Scientist: The target is a sialate O-acetylesterase domain-containing protein from Bacteroidota, with this sequence: MKRMECLFLLLGLLAWLPTIARAQGQPCPQPDPGFHLYLLMGQSNMAGRGPLTEALQGVGHARVFMLNAAGEWVPARHPVHFDKPKVAGVGPGLSFAVAIAEANSNIKIGLVPCAVGGTAISRWQPGAYDDITQTHPYDDAVLRIQNAMRCGVVKGLLWHQGEADSNPTAAAAYLPKLSELIGRVRLLTGQPALPVVAGELGRFKANNIDFNAQLRHLPEVVPHTAVATSENLVDKGDQTHFDGGSADELGRRYAAKMQALESAAPAAPSAGKRKIKAKTRL

The starting minibinder is: MTEREENELELARLRRQLSVAREFAAENARNGRSSASALPGGLSDAQIEAMIRRYEERIAELT

Predicted starting complex, target first:
Amino acid sequence: MKRMECLFLLLGLLAWLPTIARAQGQPCPQPDPGFHLYLLMGQSNMAGRGPLTEALQGVGHARVFMLNAAGEWVPARHPVHFDKPKVAGVGPGLSFAVAIAEANSNIKIGLVPCAVGGTAISRWQPGAYDDITQTHPYDDAVLRIQNAMRCGVVKGLLWHQGEADSNPTAAAAYLPKLSELIGRVRLLTGQPALPVVAGELGRFKANNIDFNAQLRHLPEVVPHTAVATSENLVDKGDQTHFDGGSADELGRRYAAKMQALESAAPAAPSAGKRKIKAKTRL
Amino acid sequence: MTEREENELELARLRRQLSVAREFAAENARNGRSSASALPGGLSDAQIEAMIRRYEERIAELT
Repeated sequence: MKRMECLFLLLGLLAWLPTIARAQGQPCPQPDPGFHLYLLMGQSNMAGRGPLTEALQGVGHARVFMLNAAGEWVPARHPVHFDKPKVAGVGPGLSFAVAIAEANSNIKIGLVPCAVGGTAISRWQPGAYDDITQTHPYDDAVLRIQNAMRCGVVKGLLWHQGEADSNPTAAAAYLPKLSELIGRVRLLTGQPALPVVAGELGRFKANNIDFNAQLRHLPEVVPHTAVATSENLVDKGDQTHFDGGSADELGRRYAAKMQALESAAPAAPSAGKRKIKAKTRL
Repeated sequence: MTEREENELELARLRRQLSVAREFAAENARNGRSSASALPGGLSDAQIEAMIRRYEERIAELT
């Protein structure tokens, strides 16, 4: 074989290898406007703890990817998160992304897993340390989000957290904290109207039900937000974590809310500004 | 999964996070600072350096 022919074959193999290496965390030259990123933030039910059944192992889509623990874009499969490998399971992120991809044939979806099980909302602030996980959930998420933004455009935030904040005192103070967090994520992504969907806690405990009543006011305090209901969803037997089927269904509820937010055109400010108060109307 | 296997996964994660943080620090140095904070709410140089120190410390604890 001639020297030039061997060199072309080697360069051809290296060209294929960069495609595979891109899946292994090689940086993108610039963001692809057709690569839509969705941030997955919160605690264990966003991370996913639902048992992975045979039926759920098959969930995925050719245009849905996830940023893995190694910082690589790979085909999205359960488990999406890697915060606690021994208990990683089914969360709402994958079925959400599949539903978005099915509704939008011209885009790729990138899931950005940022959730950390067991973390209270107080850990989702700049510099905050969580001694149980020995992590900085917010700072680590910011780094992952900025790295992901090299490859795509952030189109939404999924939030599921509050089990650690469901006692009456914490629940009463929750919405201002979530509003501030949303504001920081909107600044970080350069998306002042970034759609945000928060999910209700499972209706497994009285405190969760009372927390959810507070959470439902989120759209009244923060524009371009919605709340996905946990109605009729069931736990995995531990009164805390959704089972696999319920986590999967919750993802579809996130998608329906996200699609509604994305289809709503921004309204011009009107003379009726008094109708849109900073406080809850009811 | 064993404790050793868990530590190896955590080390791999931390080393990747450290590599990414160092890459942003290098970009800041090349571009006259704060390429990671080109958007409001991004990581400042001080925040990136603090994250690098924290990842290095955590890696040292696990090794």

Colleague: The structures and binding effects here are all model predictions, and experiments might show otherwise.

Scientist: The first mutant changes the binder's Leu39 to Tyr, Leu43 to Ala, Arg54 to Lys and Arg58 to Met. On the target, Leu39 touches Thr189 and Gly190, Leu43 meets Val142 and Leu143, Arg54 hydrogen-bonds to His136, and Arg58 touches Gln134. What happens?

Colleague: It comes out far behind in the prediction, so the starting design remains the baseline. The binder cannot be placed reliably. Shrinking Leu43 may cost hydrophobic contact, but no replacement can be blamed individually.

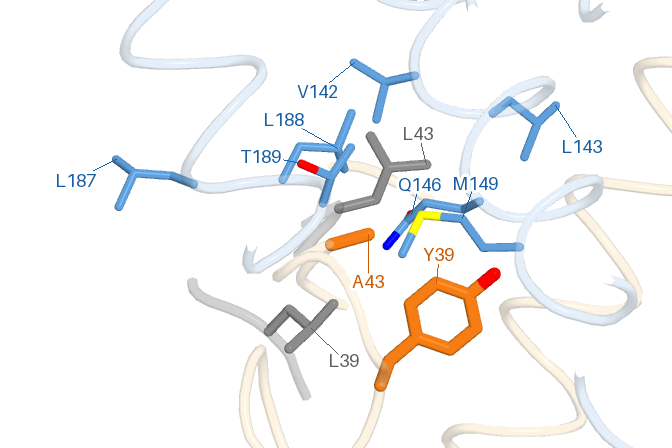
Leu39 to Tyr and Leu43 to Ala are overlaid on the earlier pose near target Val142, Leu143 and Thr189, with old side chains gray, new ones orange and target residues blue. In every panel, a dashed line is a polar contact in that particular model; the discussion ignores those that don't recur across predictions.

Scientist: What about Met1 to Tyr, Gln17 to Tyr, Val20 to Asn and Arg54 to His? In order, the originals touch target Pro85, graze Asp140 and Leu143, rest against Leu143 and Asn147, and bond to His136.

Colleague: The modelled interaction gets much weaker. His54 meets target Tyr129 and His136 without the hydrogen bond, the tyrosines make only glancing contacts, and Asn20 has no lasting partner. The losses at 20 and 54 may both contribute.

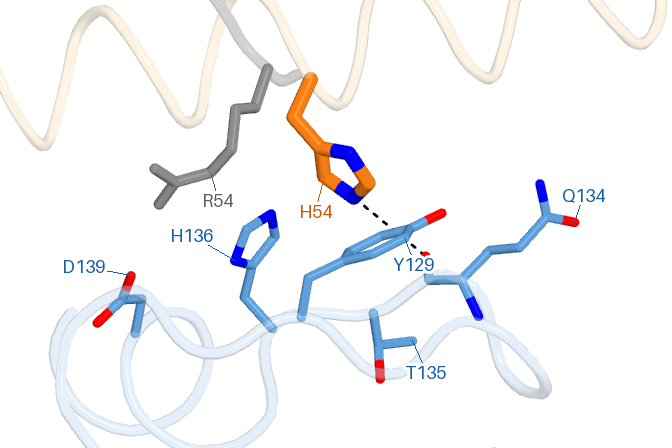
Arg54 to His is shown beside target Tyr129 and His136.

Scientist: Next come Met1 to Arg, Glu6 to Asn, Arg13 to Gln and Leu43 to Lys. Their original target partners are, respectively, Pro85, Lys86 through a salt bridge, Phe82, and the Val142 and Leu143 pair.

Colleague: This is predicted to destabilize the complex greatly, leaving no dependable pose. Putting lysine's charge against that hydrophobic pair is one plausible cause.

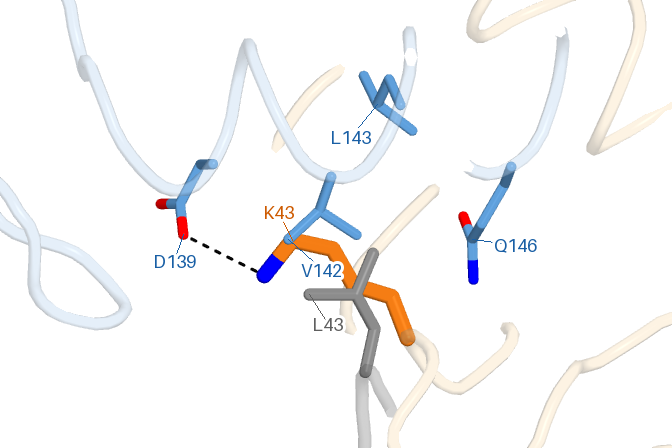
Leu43 to Lys appears near target Val142 and Leu143.

Scientist: And Arg13 to Tyr alone, where the binder's first helix meets target Phe82?

Colleague: It comes out far ahead in the prediction and becomes the baseline. Tyr13 lies against both Phe82 and Ala69 of the target. Binder Leu9 also reaches Ala69, and Gln17 hydrogen-bonds to the target's Asp140 backbone, though Arg16 loses its bond to target Gly25. This nonpolar patch probably prefers a hydrophobic side chain to a charged one.

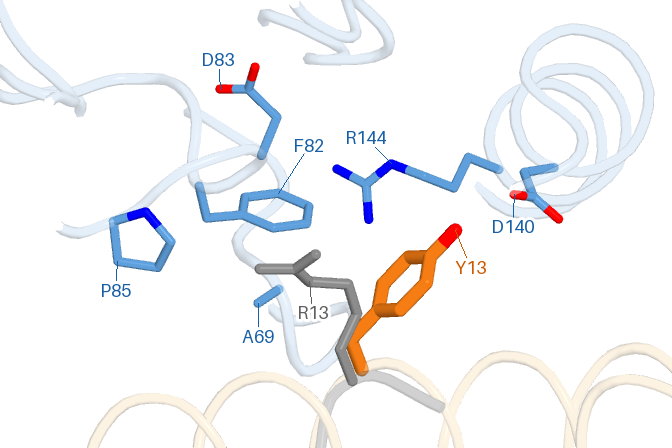
Arg13 to Tyr is shown with target Ala69 and Phe82.

Scientist: Leu39, in the second helix, now has no consistent target contact. What does Leu39 to Met do?

Colleague: Predicted binding is essentially unchanged, so leucine stays. Met39 reaches target Leu188 and Thr189, but those contacts apparently add little.

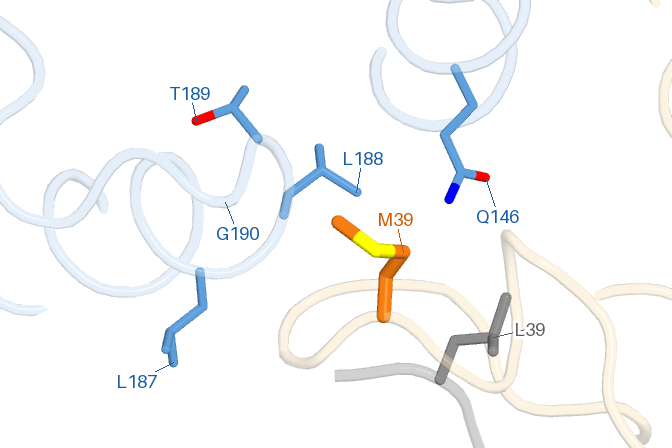
Leu39 to Met appears beside target Leu188 and Thr189.

Scientist: How about Leu43 to Ile, in the binder loop covering target Val142 and Leu143?

Colleague: It comes out level in the prediction and is not kept. Ile43 holds only Val142, and binder Glu6 loses its salt bridge. A differently branched hydrophobic side chain seems adequate.

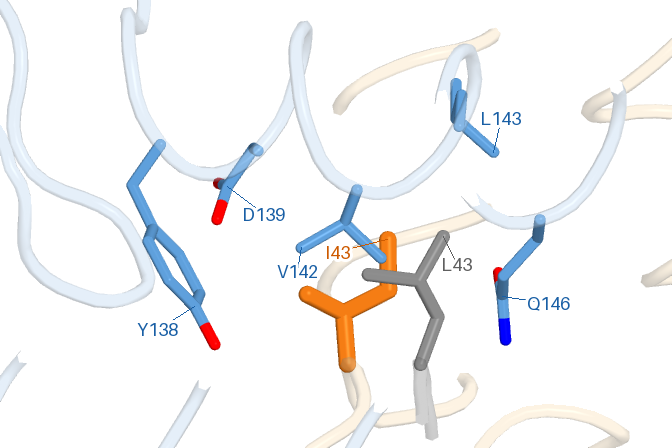
Leu43 to Ile is shown against target Val142 and Leu143.

Scientist: Its loop neighbor Gly42 just brushes target Leu188. What follows from Gly42 to Arg?

Colleague: The modelled interaction stays about as strong, and the baseline stands. Arg42 only skims target Gln146 and Leu188, probably too lightly to matter.

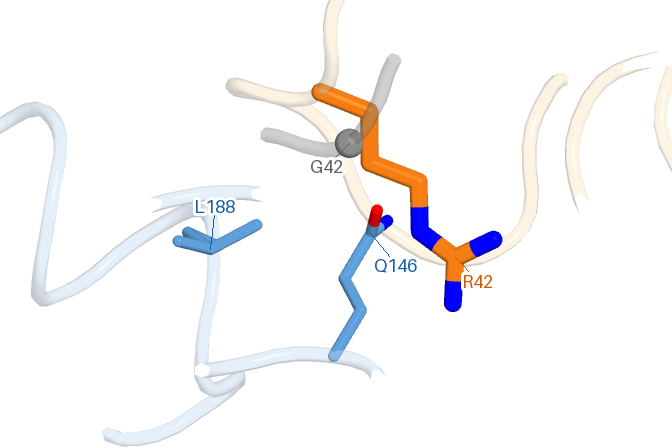
Gly42 to Arg appears near target Gln146 and Leu188.

Scientist: Consider Arg16 to Gln, Gln17 to Arg, Pro40 to Ile and Leu43 to Tyr. On the target, Arg16 touches Ala70 and Gly71, Gln17 meets Asp140 and Leu143, Pro40 grazes Leu187 and Leu188, and Leu43 covers its hydrophobic pair.

Colleague: The prediction is roughly a tie, so none is kept. The binder shifts, with Gln16 hydrogen-bonding to target Ala69, Arg144 and Asn147, Arg17 forming a salt bridge with Asp140, and Tyr43 bonding to Asp139 while retaining Val142. Binder Ile40 has no stable contact and Ala21 leaves target Leu143, so polar gains may offset lost packing.

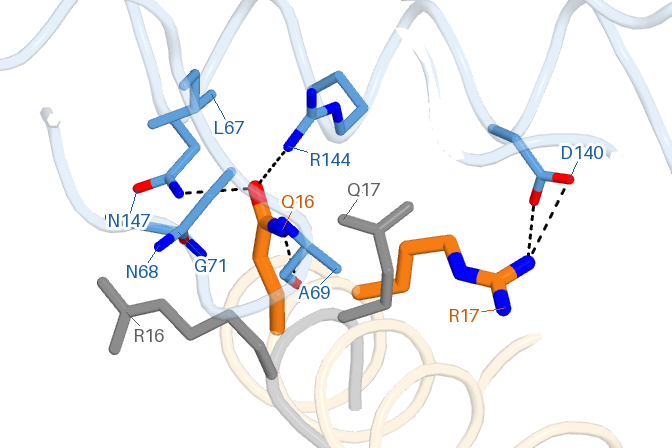
Arg16 to Gln and Gln17 to Arg are shown among target Ala69, Asp140, Arg144 and Asn147.

Scientist: What about Val20 to Leu, where the first helix rests on target Leu143 and Asn147?

Colleague: By the model it is about as likely to bind, and valine stays. Leu20 keeps Asn147, but both it and binder Ala21 lose Leu143. The extra bulk seems to bring no net benefit.

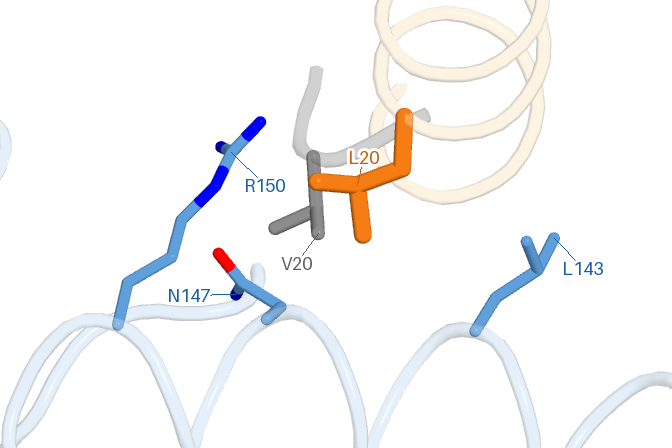
Val20 to Leu appears beside target Leu143 and Asn147.

Scientist: Now take Arg16 to Met, Gly41 to Val, Gly42 to Trp and Arg54 to Thr. Arg16 touches target Ala70 and Gly71, both glycines brush target Leu188, and Arg54 bonds to target His136.

Colleague: That mutant is far less likely to bind, by the model, and has no trustworthy pose. Bulky side chains might distort the glycine loop, or the arginines might be missed.

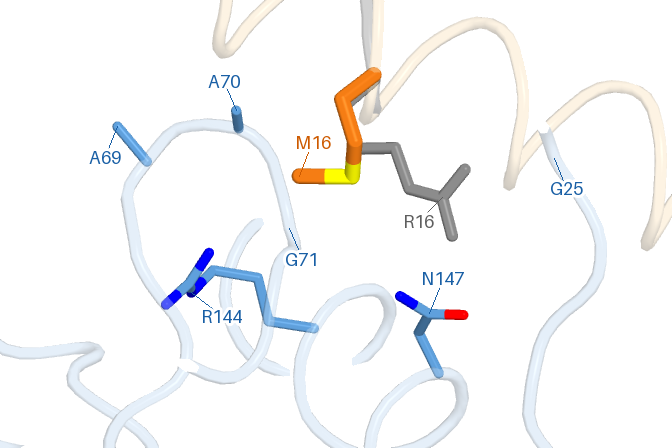
Arg16 to Met is overlaid on the earlier pose near target Ala70 and Gly71.

Scientist: What does Leu43 to Lys do by itself, at the contact with target Val142 and Leu143?

Colleague: The modelled interaction gets much weaker. Lys43 finds no lasting contact and the binder shifts. This time the replacement is isolated, and the likely reason is the cost of burying a charge against hydrophobic side chains.

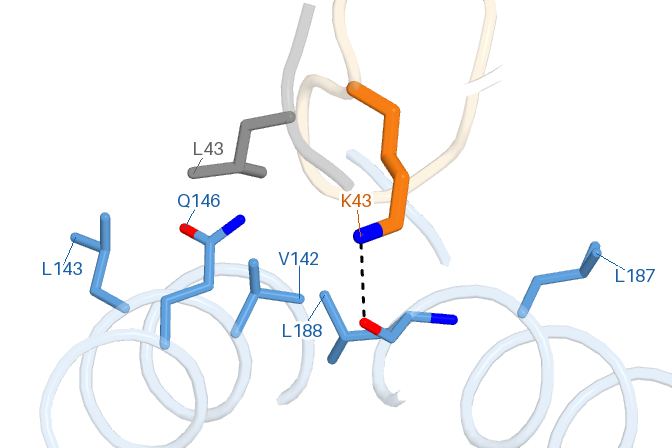
Leu43 to Lys is shown with target Val142, Leu143 and Leu188.

Scientist: And Glu23 to Arg, Gly41 to Ser, Arg54 to Met and Arg58 to Met? On the target, Glu23 forms a salt bridge with Arg150, Gly41 skims Leu187 and Leu188, Arg54 bonds to His136, and Arg58 grazes Gln134.

Colleague: Together they are predicted to destabilize the complex severely, and no clear placement emerges. Arg23 could repel target Arg150, though the other replacements may matter too.

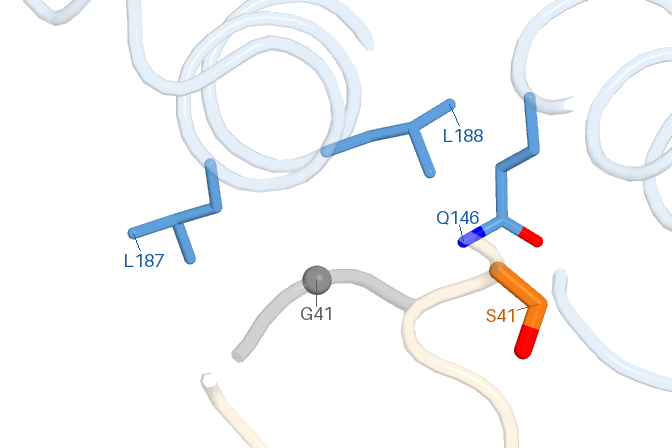
Gly41 to Ser is overlaid on the earlier pose near target Leu187 and Leu188.

Scientist: Tyr13 lies against target Ala69 and Phe82. How does Tyr13 to Ile fare?

Colleague: It comes out about even in the prediction, so tyrosine stays. Ile13 holds both partners, suggesting that hydrophobic contact matters more than an aromatic ring. The contacts that binder Leu9 and Gln17 gained with tyrosine disappear, while Ala36 and Leu39 pick up others.

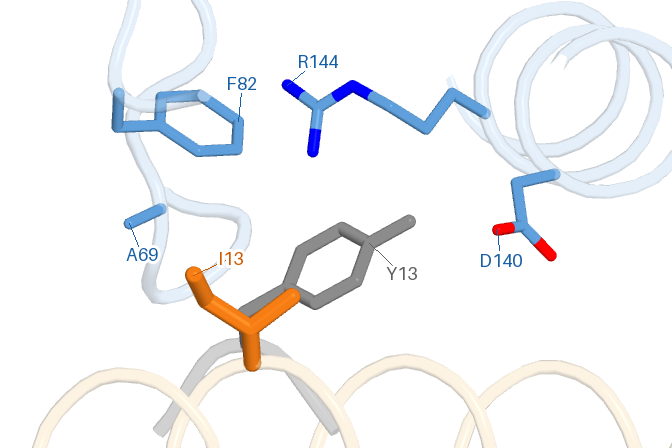
Tyr13 to Ile appears beside target Ala69 and Phe82.

Scientist: What about Val20 to Leu, Pro40 to Leu, Gly42 to Arg and Met51 to Asn? On the target, Val20 meets Leu143 and Asn147, Pro40 and Gly42 brush Leu188, and Met51, from the binder's third helix, touches Asp139, Asp140 and Leu143.

Colleague: The modelled interaction gets stronger, and all four enter the baseline. Asn51 touches target His136 and hydrogen-bonds to Asp139. Binder Arg54 trades its His136 hydrogen bond for a salt bridge with Asp140, and Gln47 reaches target Pro126. Leu20 keeps Asn147, while Leu40 and Arg42 make only light contact. A better polar fit to the acidic patch may explain the gain. The replacements at 20 and 42 are neutral alone, but that does not single out Asn51.

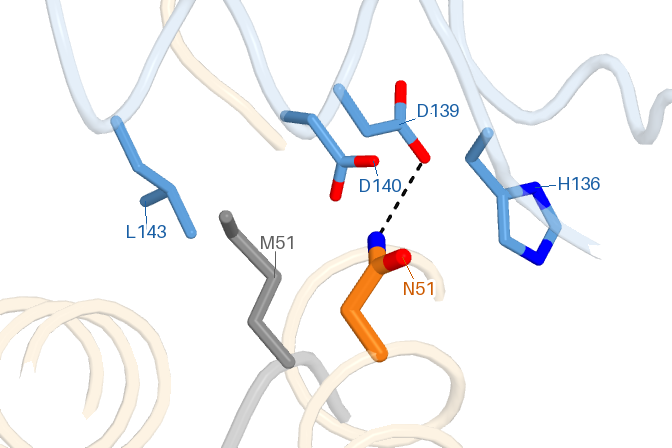
Met51 to Asn is shown with target His136, Asp139 and Asp140.

Scientist: With Asn51 touching target His136 and bonded to Asp139, what does Asn51 to Thr do?

Colleague: Predicted stability hardly moves, and asparagine stays. Thr51 only grazes the patch, while binder Arg54 regains its bond to His136. The Asn51 hydrogen bond therefore seems dispensable, or at least replaceable.

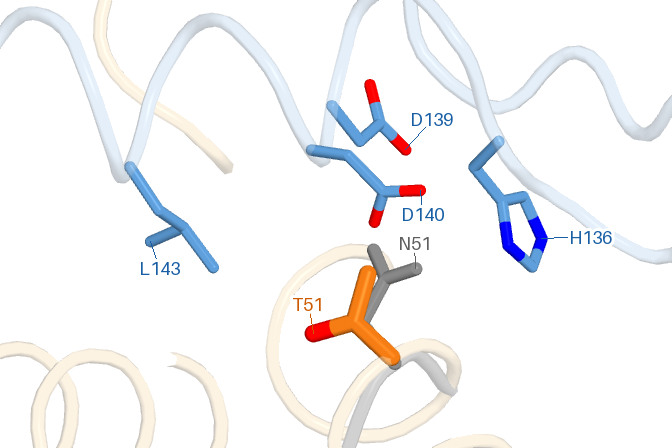
Asn51 to Thr appears near target His136, Asp139 and Asp140.

Scientist: Which design is best overall?

Colleague: The one carrying Arg13 to Tyr, Val20 to Leu, Pro40 to Leu, Gly42 to Arg and Met51 to Asn. It comes out far ahead of the start in the prediction, with a confidently modelled interface. Its sequence is: MTEREENELELAYLRRQLSLAREFAAENARNGRSSASALLGRLSDAQIEANIRRYEERIAELT

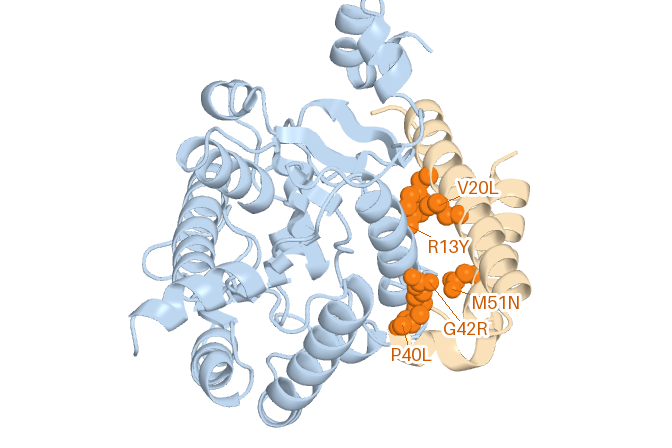
The whole final complex shows the target in pale blue, the binder in pale orange and the side chains that differ from the start as orange spheres.

Scientist: So what does this target want from a binder?

Colleague: Most clearly, the predictions favor hydrophobic side chains at two binder positions: tyrosine or isoleucine at 13, against target Ala69 and Phe82, and leucine or isoleucine at 43, at the target's Val142 and Leu143 patch.

Around these, the best model has binder Arg16 bonding to the target backbone, Phe24 covering target Leu143, and Glu23 pairing with target Arg150. The binder's polar Asn51, Arg54 and Tyr55 engage the target's acidic Asp139 and Asp140. These roles are less certain, and threonine serves about as well at 51.

Extra contact at 39 or 42 alone brings little predicted benefit. The predictions argue against arginine at 13 and lysine at 43. They also suggest caution in replacing Arg54 or Gly41, or reversing the charge of Glu23, although that evidence comes only from combined replacements.